# Binder variants against the copper chaperone PCu(A)C

The target is the copper chaperone PCu(A)C from Hyphomicrobiales.

Target sequence: MRHCLTSPAARKIPTAKAKKLLPLLLTTTFITFCGATVASAAEVSIGDLKLSDSCIRAMLPGAQVAGGYLTITNTGQTADRLIAVSSERSGKAQIHEMAMDDDVMIMRELPEGLDIPAHESVKLAPGGYHLMLMDIADPLKEGQVSKVTLNFEKSGPVEIDVTVGPVAGSCLSQPS

Starting minibinder sequence: SEEKIKEIVKLILKFNKLVDKELKGFSDEEIREVKSLVSLVIPNSLDSESVEMIEKKAQKNYEVLIKEAKERKAQ

All structures and outcomes here are computed predictions, with nothing measured in a laboratory.

## Helix 2 and its flanking helices

Problem 1. Are the binder changes V41->L and L46->R good or bad for predicted binding?

Solution. Bad, so the starting design remains the incumbent. On binder helix 2, V41 has no steady target contact, while L46 rests against target V167 and A168. The variant cannot be placed reliably on the target. A charged arginine plausibly suits that nonpolar patch poorly, though either change could be responsible.

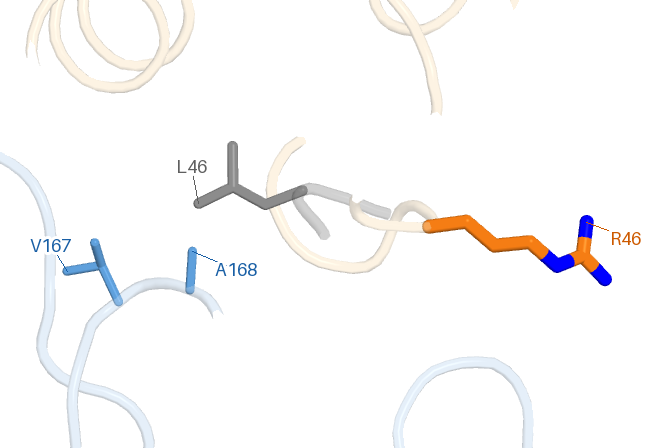
L46->R is overlaid on the incumbent's pose near target V167 and A168, with the old side chain gray, the new one orange and target residues blue. Dashes in these pictures mark polar contacts in a single prediction; a bond that most other predictions lack is treated as absent in the text.

Problem 2. How does predicted affinity respond to V64->R?

Solution. It rises, and this variant becomes the incumbent. V64, on binder helix 3, has no lasting contact with the target, whereas the longer arginine just reaches target I106. So light a touch does not readily explain the gain.

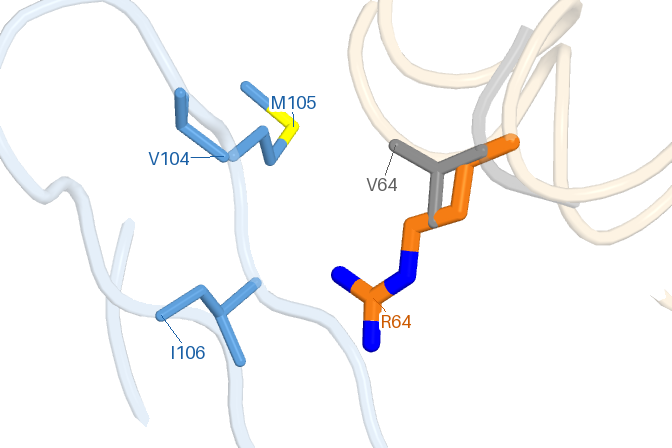
V64->R is shown with target V104, M105 and I106.

Problem 3. Which way does predicted affinity move with V9->N, N16->Y and L46->F?

Solution. Sharply downward. In the incumbent, V9 lies against target L60 and P61, N16 hydrogen-bonds to the backbone of target G62, and L46 covers target V167 and A168. The variant has no dependable pose. Making one greasy contact polar while enlarging two other contact residues may disturb all three sites.

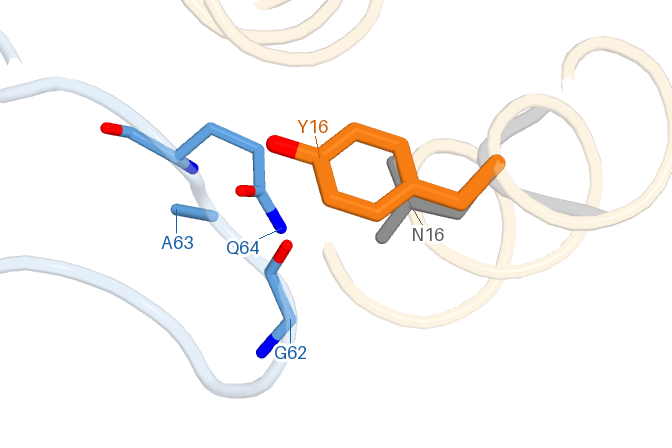
N16->Y is overlaid on the incumbent's pose near target G62, A63 and Q64.

Problem 4. A colleague expects the variant with N44->G, D47->N and R64->Y to bind more poorly than the incumbent. Do the predictions agree?

Solution. Yes, predicted binding is far weaker. The incumbent's N44 meets target M98 and P126 and hydrogen-bonds to the backbone of target G127. Its D47 forms a salt bridge with target R57 and a hydrogen bond to the backbone of target G169. No reliable pose emerges for the variant. Losing a side chain at 44, a charge at 47 and the favorable R64 could each contribute.

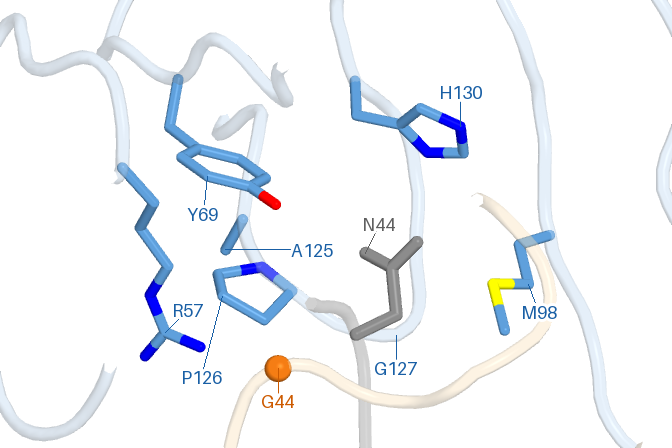
N44->G is overlaid on the incumbent's pose near target Y69, M98, P126 and G127.

## The target's methionine-rich strands and nearby loops

Problem 5. Is pairing V41->F with N44->G good or bad for modelled binding?

Solution. Bad. The incumbent's V41 touches target M105, but F41 finds no steady partner. G44 only grazes target P126, giving up the asparagine's contacts with target M98 and G127. Glycine also tends to destabilize helices, although this pair cannot separate the two changes.

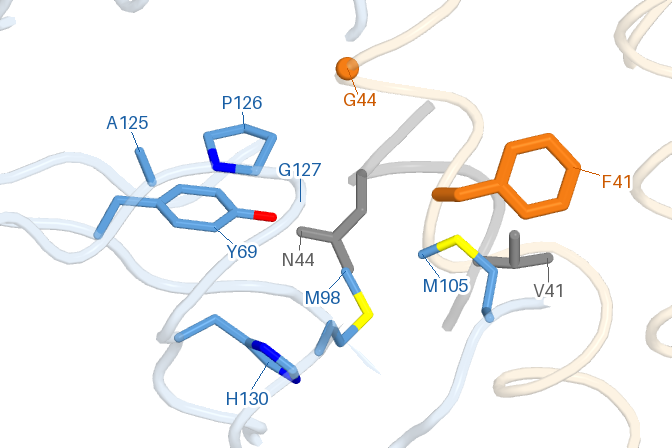
N44->G and V41->F are shown with target M98, M105, P126 and G127.

Problem 6. What happens to predicted affinity with V41->F, K57->A and A69->E?

Solution. It falls. F41 now lies against target M98 and M105, position 57 only skims the target before and after, and position 69 stays out of steady contact. The binder shifts, gaining packing on target V167 and M134 but losing it on target M132. The bond from N44 to target G127 and the salt bridge from D47 to target R57 disappear, and binder R32 approaches the likewise positive target K92. These costs may outweigh the new packing.

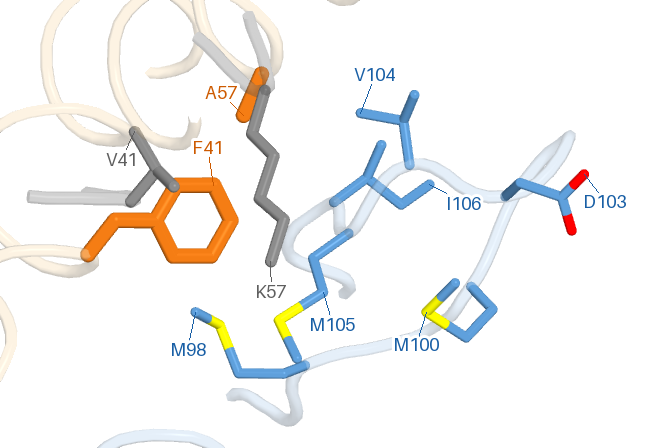
V41->F and K57->A are shown with target M98, M100, D103, V104 and M105.

Problem 7. In which direction does L46->V move computed affinity?

Solution. Downward. Leucine spans target V167 and A168, while the shorter valine reaches only the latter. Binder P43 and D47 also lose their bonds to target R57, and N44 its bond to target G127. Leucine's reach seems to help seat this stretch of helix 2, so being nonpolar is not enough.

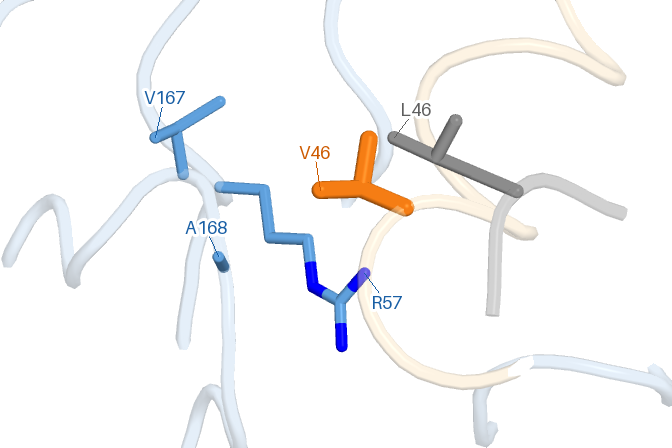
L46->V is shown with target R57, V167 and A168.

Problem 8. Is a colleague justified in expecting weaker binding from L40->I with D47->N?

Solution. Yes, predicted binding is weaker than the incumbent's. I40 keeps leucine's contacts with target M107 and M132 but trades target H130 for V65. Neutral N47 merely brushes target A168 and G169, without the aspartate's backbone hydrogen bond or its salt bridge to target R57. Binder N44 also loses its bond to target G127. The missing charge is a plausible cause, but it is not tested alone.

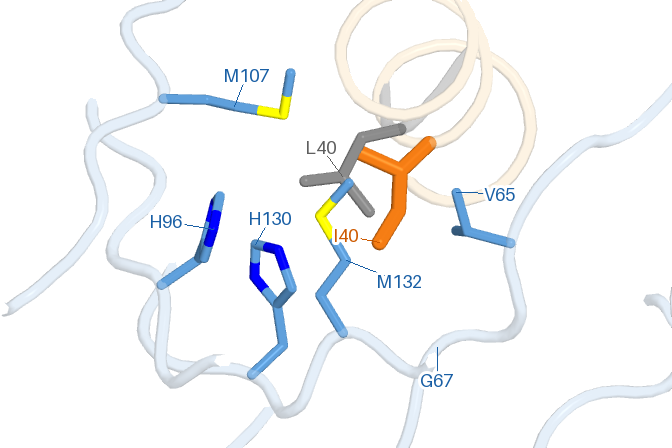
L40->I is shown with target V65, M107, H130 and M132.

Problem 9. Are L13->A and N61->Y good or bad for predicted binding?

Solution. Good, and both join R64 in the new incumbent. A13 gives up only a faint contact with target G62. Where N61 grazes target M105 and M107, Y61 lies across target V104, I106 and M107 and hydrogen-bonds to the last one's backbone. Elsewhere, L40 gains target V65, while N44 and R64 gain bonds to the backbones of target G127 and D101, respectively. An aromatic ring on a nonpolar strand is the likelier explanation, though A13 may contribute.

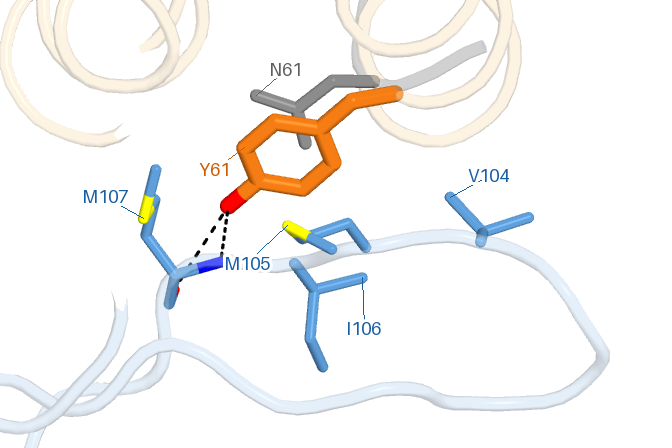
N61->Y is shown with target V104, M105, I106 and M107.

## The target loop around G62 and the center of the interface

Problem 10. How does N16->H alter predicted affinity?

Solution. It falls steeply. Histidine only brushes target G62, losing asparagine's hydrogen bond to that backbone. Binder I8 and I12 lose their packing on target L60 and G62, respectively, and N44 loses its backbone bond to target G127, although D47 gains packing on target G169. The compact amide appears to hold helix 1 against the loop in a way that a ring cannot.

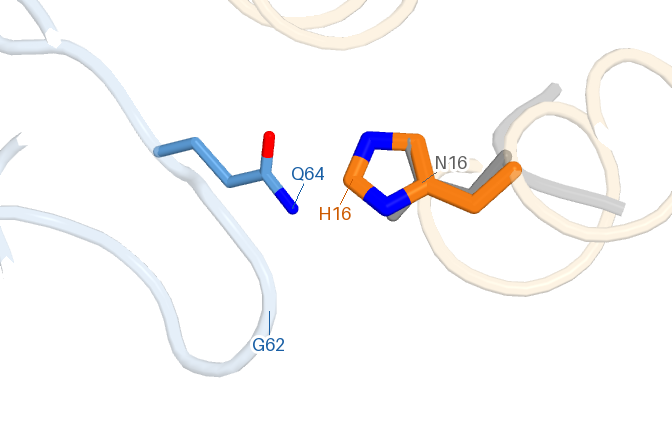
N16->H is shown with target G62 and Q64.

Problem 11. Which way does modelled affinity go with V41->F, P43->L and S45->L?

Solution. Sharply upward, and the incumbent takes all three changes. V41 contacts only target M107, whereas F41 spreads over target M98, M105, I106 and M107. L43 trades proline's backbone bond to target R57 for packing on target L60. L45 covers target M98 and M105, where serine hardly reaches the former. Binder I5 replaces I8 against target L60 and N44 bonds to target H130, while K35 leaves target Q64 and L40 leaves target H130.

Flexible, nonpolar methionines suit such side chains, and removing proline may steady the helix. Since F41 also appears in two losing variants, any benefit from it probably depends on its neighbors.

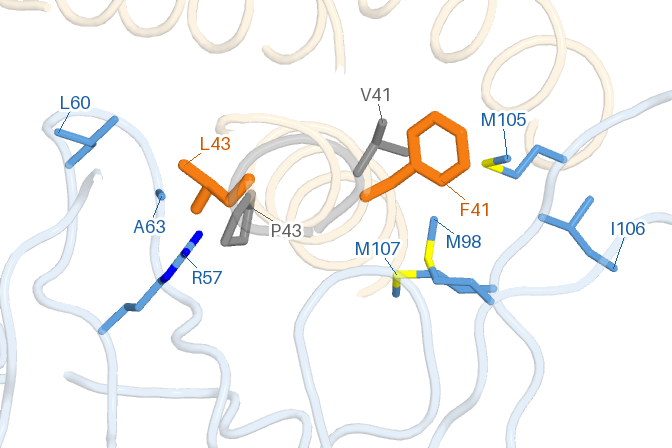
V41->F and P43->L are shown with target R57, L60, M98, M105, I106 and M107.

Problem 12. A colleague suspects that M53->E weakens binding relative to the incumbent. Is that the prediction?

Solution. No, predicted binding is comparable, and the incumbent keeps M53. Neither side chain at this helix 3 position makes steady contact with the target, which probably explains why the charge is tolerated.

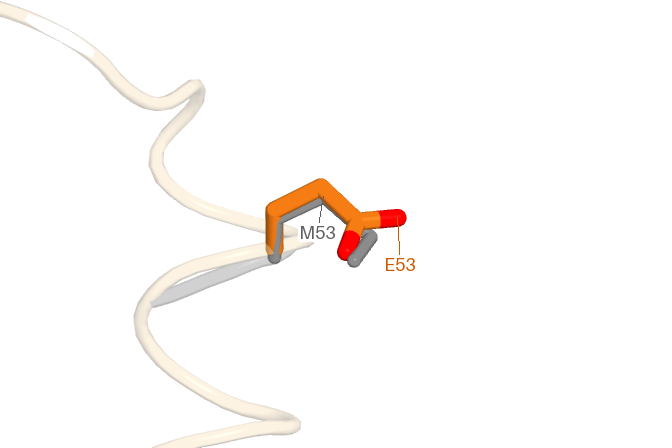
M53->E is shown with no target residue near enough to draw.

Problem 13. Are I12->F, F41->W and N44->F good or bad for computed binding?

Solution. Very bad. F12 adds target A63 to isoleucine's contacts. W41 bonds to the backbone of target M105 but loses target M98 and I106. F44 sits against target M98, M107 and H130, yet cannot make asparagine's hydrogen bonds to target Y69 and H130. Although binder L37 gains target M107, both L43 and L45 lose their packing. The larger rings may pry apart a close fit.

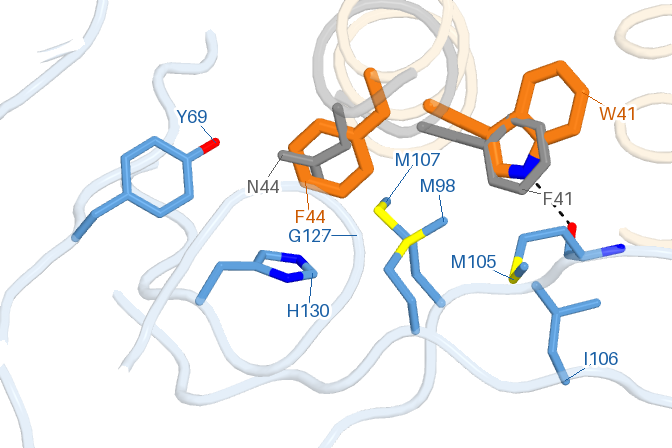
N44->F and F41->W are shown with target Y69, M98, M105, M107 and H130.

Problem 14. What becomes of predicted affinity with S36->Q, L40->W and Y61->M?

Solution. It drops greatly. Q36 keeps serine's contacts and adds target Q64 and hydrogen bonds to target D135. W40 keeps leucine's partners, extends to target A66, G67 and Y69, and bonds to target H130. However, M61 loses tyrosine's contact with target I106 and its bond to the backbone of target M107. Binder F41 also loses target I106, and N44 its bond to target Y69. The added contacts apparently fail to compensate, though no single change can be blamed.

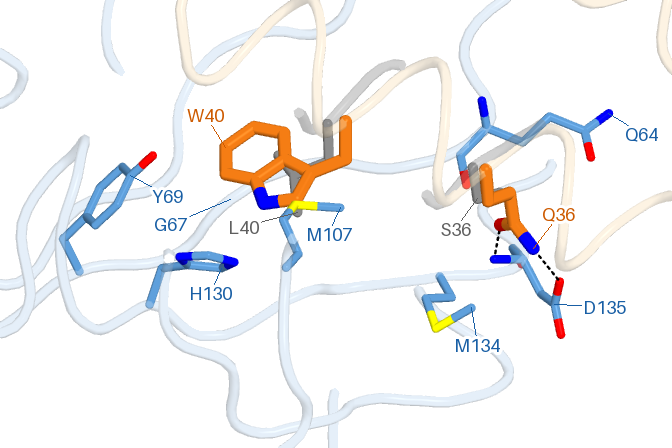
L40->W and S36->Q are shown with target Q64, Y69, M107, H130 and D135.

## Around the rim of the interface

Problem 15. Where does predicted affinity move with K60->W?

Solution. Essentially nowhere, so the incumbent keeps K60. Lysine grazes target V104 and tryptophan settles against it, but binder R64 loses its own contact with that valine. One contact may simply replace another.

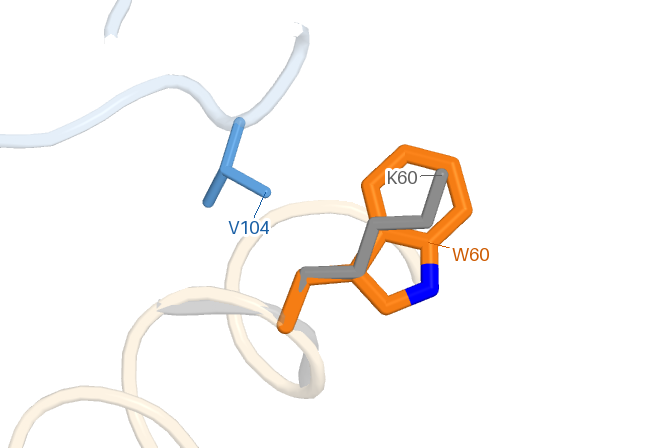
K60->W is shown with target V104.

Problem 16. Does the I8->F variant bind more poorly than the incumbent in the predictions, as a colleague thinks?

Solution. No, predicted binding is about the same, and I8 stays. Both side chains only skim target L60. Binder I5, V9, I12 and L43 already surround that leucine, perhaps leaving a ring little to add.

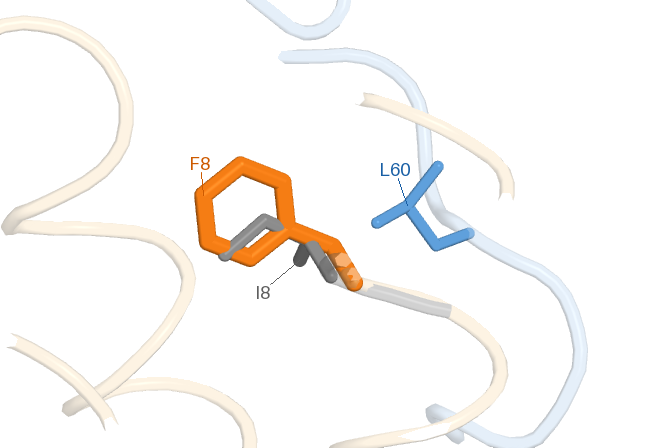
I8->F is shown with target L60.

Problem 17. Are N44->Y and D47->S good or bad for predicted binding?

Solution. Bad, so the incumbent stands. Y44 hydrogen-bonds to the backbones of target G127 and G128, replacing asparagine's bonds to target Y69 and H130. S47 keeps the bond to target G169 but cannot form the salt bridge with target R57. Binder F41 loses target I106, and L45 loses target M98. The new loop bonds seem insufficient to offset these losses.

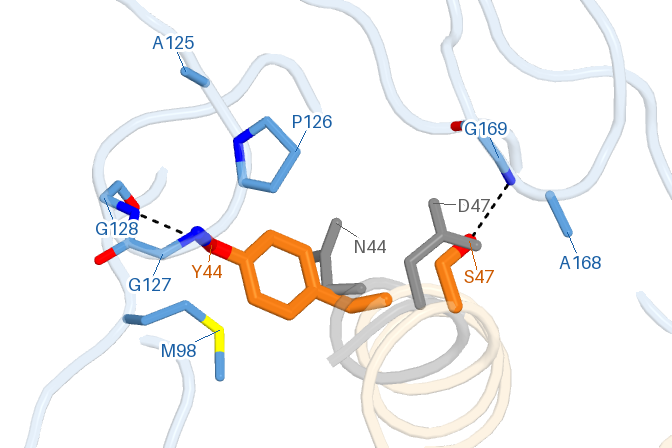
N44->Y and D47->S are shown with target M98, P126, G127, G128 and G169.

## The interface as a whole

The best design is the variant from Problem 11, predicted to bind far better than the start. It carries L13->A, V41->F, P43->L, S45->L, N61->Y and V64->R.

Final sequence: SEEKIKEIVKLIAKFNKLVDKELKGFSDEEIREVKSLVSLFILNLLDSESVEMIEKKAQKYYERLIKEAKERKAQ

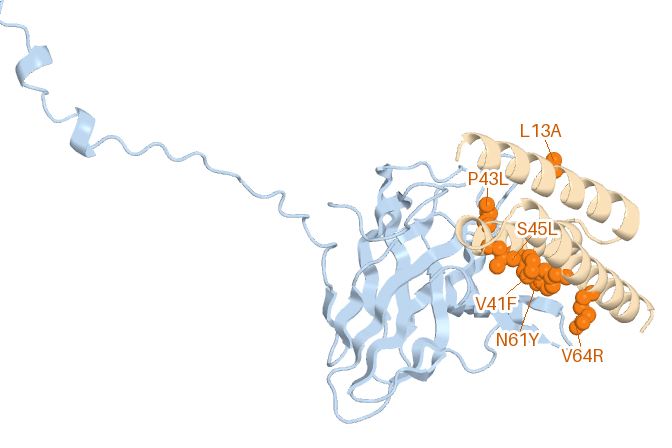
The final complex shows the target in pale blue and the binder in pale orange, with side chains that differ from the start as orange spheres.

The predictions favor a nonpolar center, with binder L40, F41, L45 and Y61 covering the target's methionine-rich strands. Binder I5, V9, I12 and L43 enclose target L60, and leucine outperforms valine at binder position 46, beside target A168.

They also favor specific polar partners: small amides at binder 16 for the backbone of target G62 and at 44 for target Y69 and H130, an aspartate at 47 for target R57, and an arginine at 64, which pairs with target D101 in the final design. Binder R32 and E33 form salt bridges with target D135 and K92, respectively, but are never varied.

The predictions argue against rings at binder position 16, replacing N44, neutralizing D47 and putting tryptophan at 40 or 41, although most of this evidence comes from combined changes. Extra bulk at 8 or 60 brings no expected gain. Larger side chains fare best where they cover unused nonpolar surface while preserving the main polar contacts.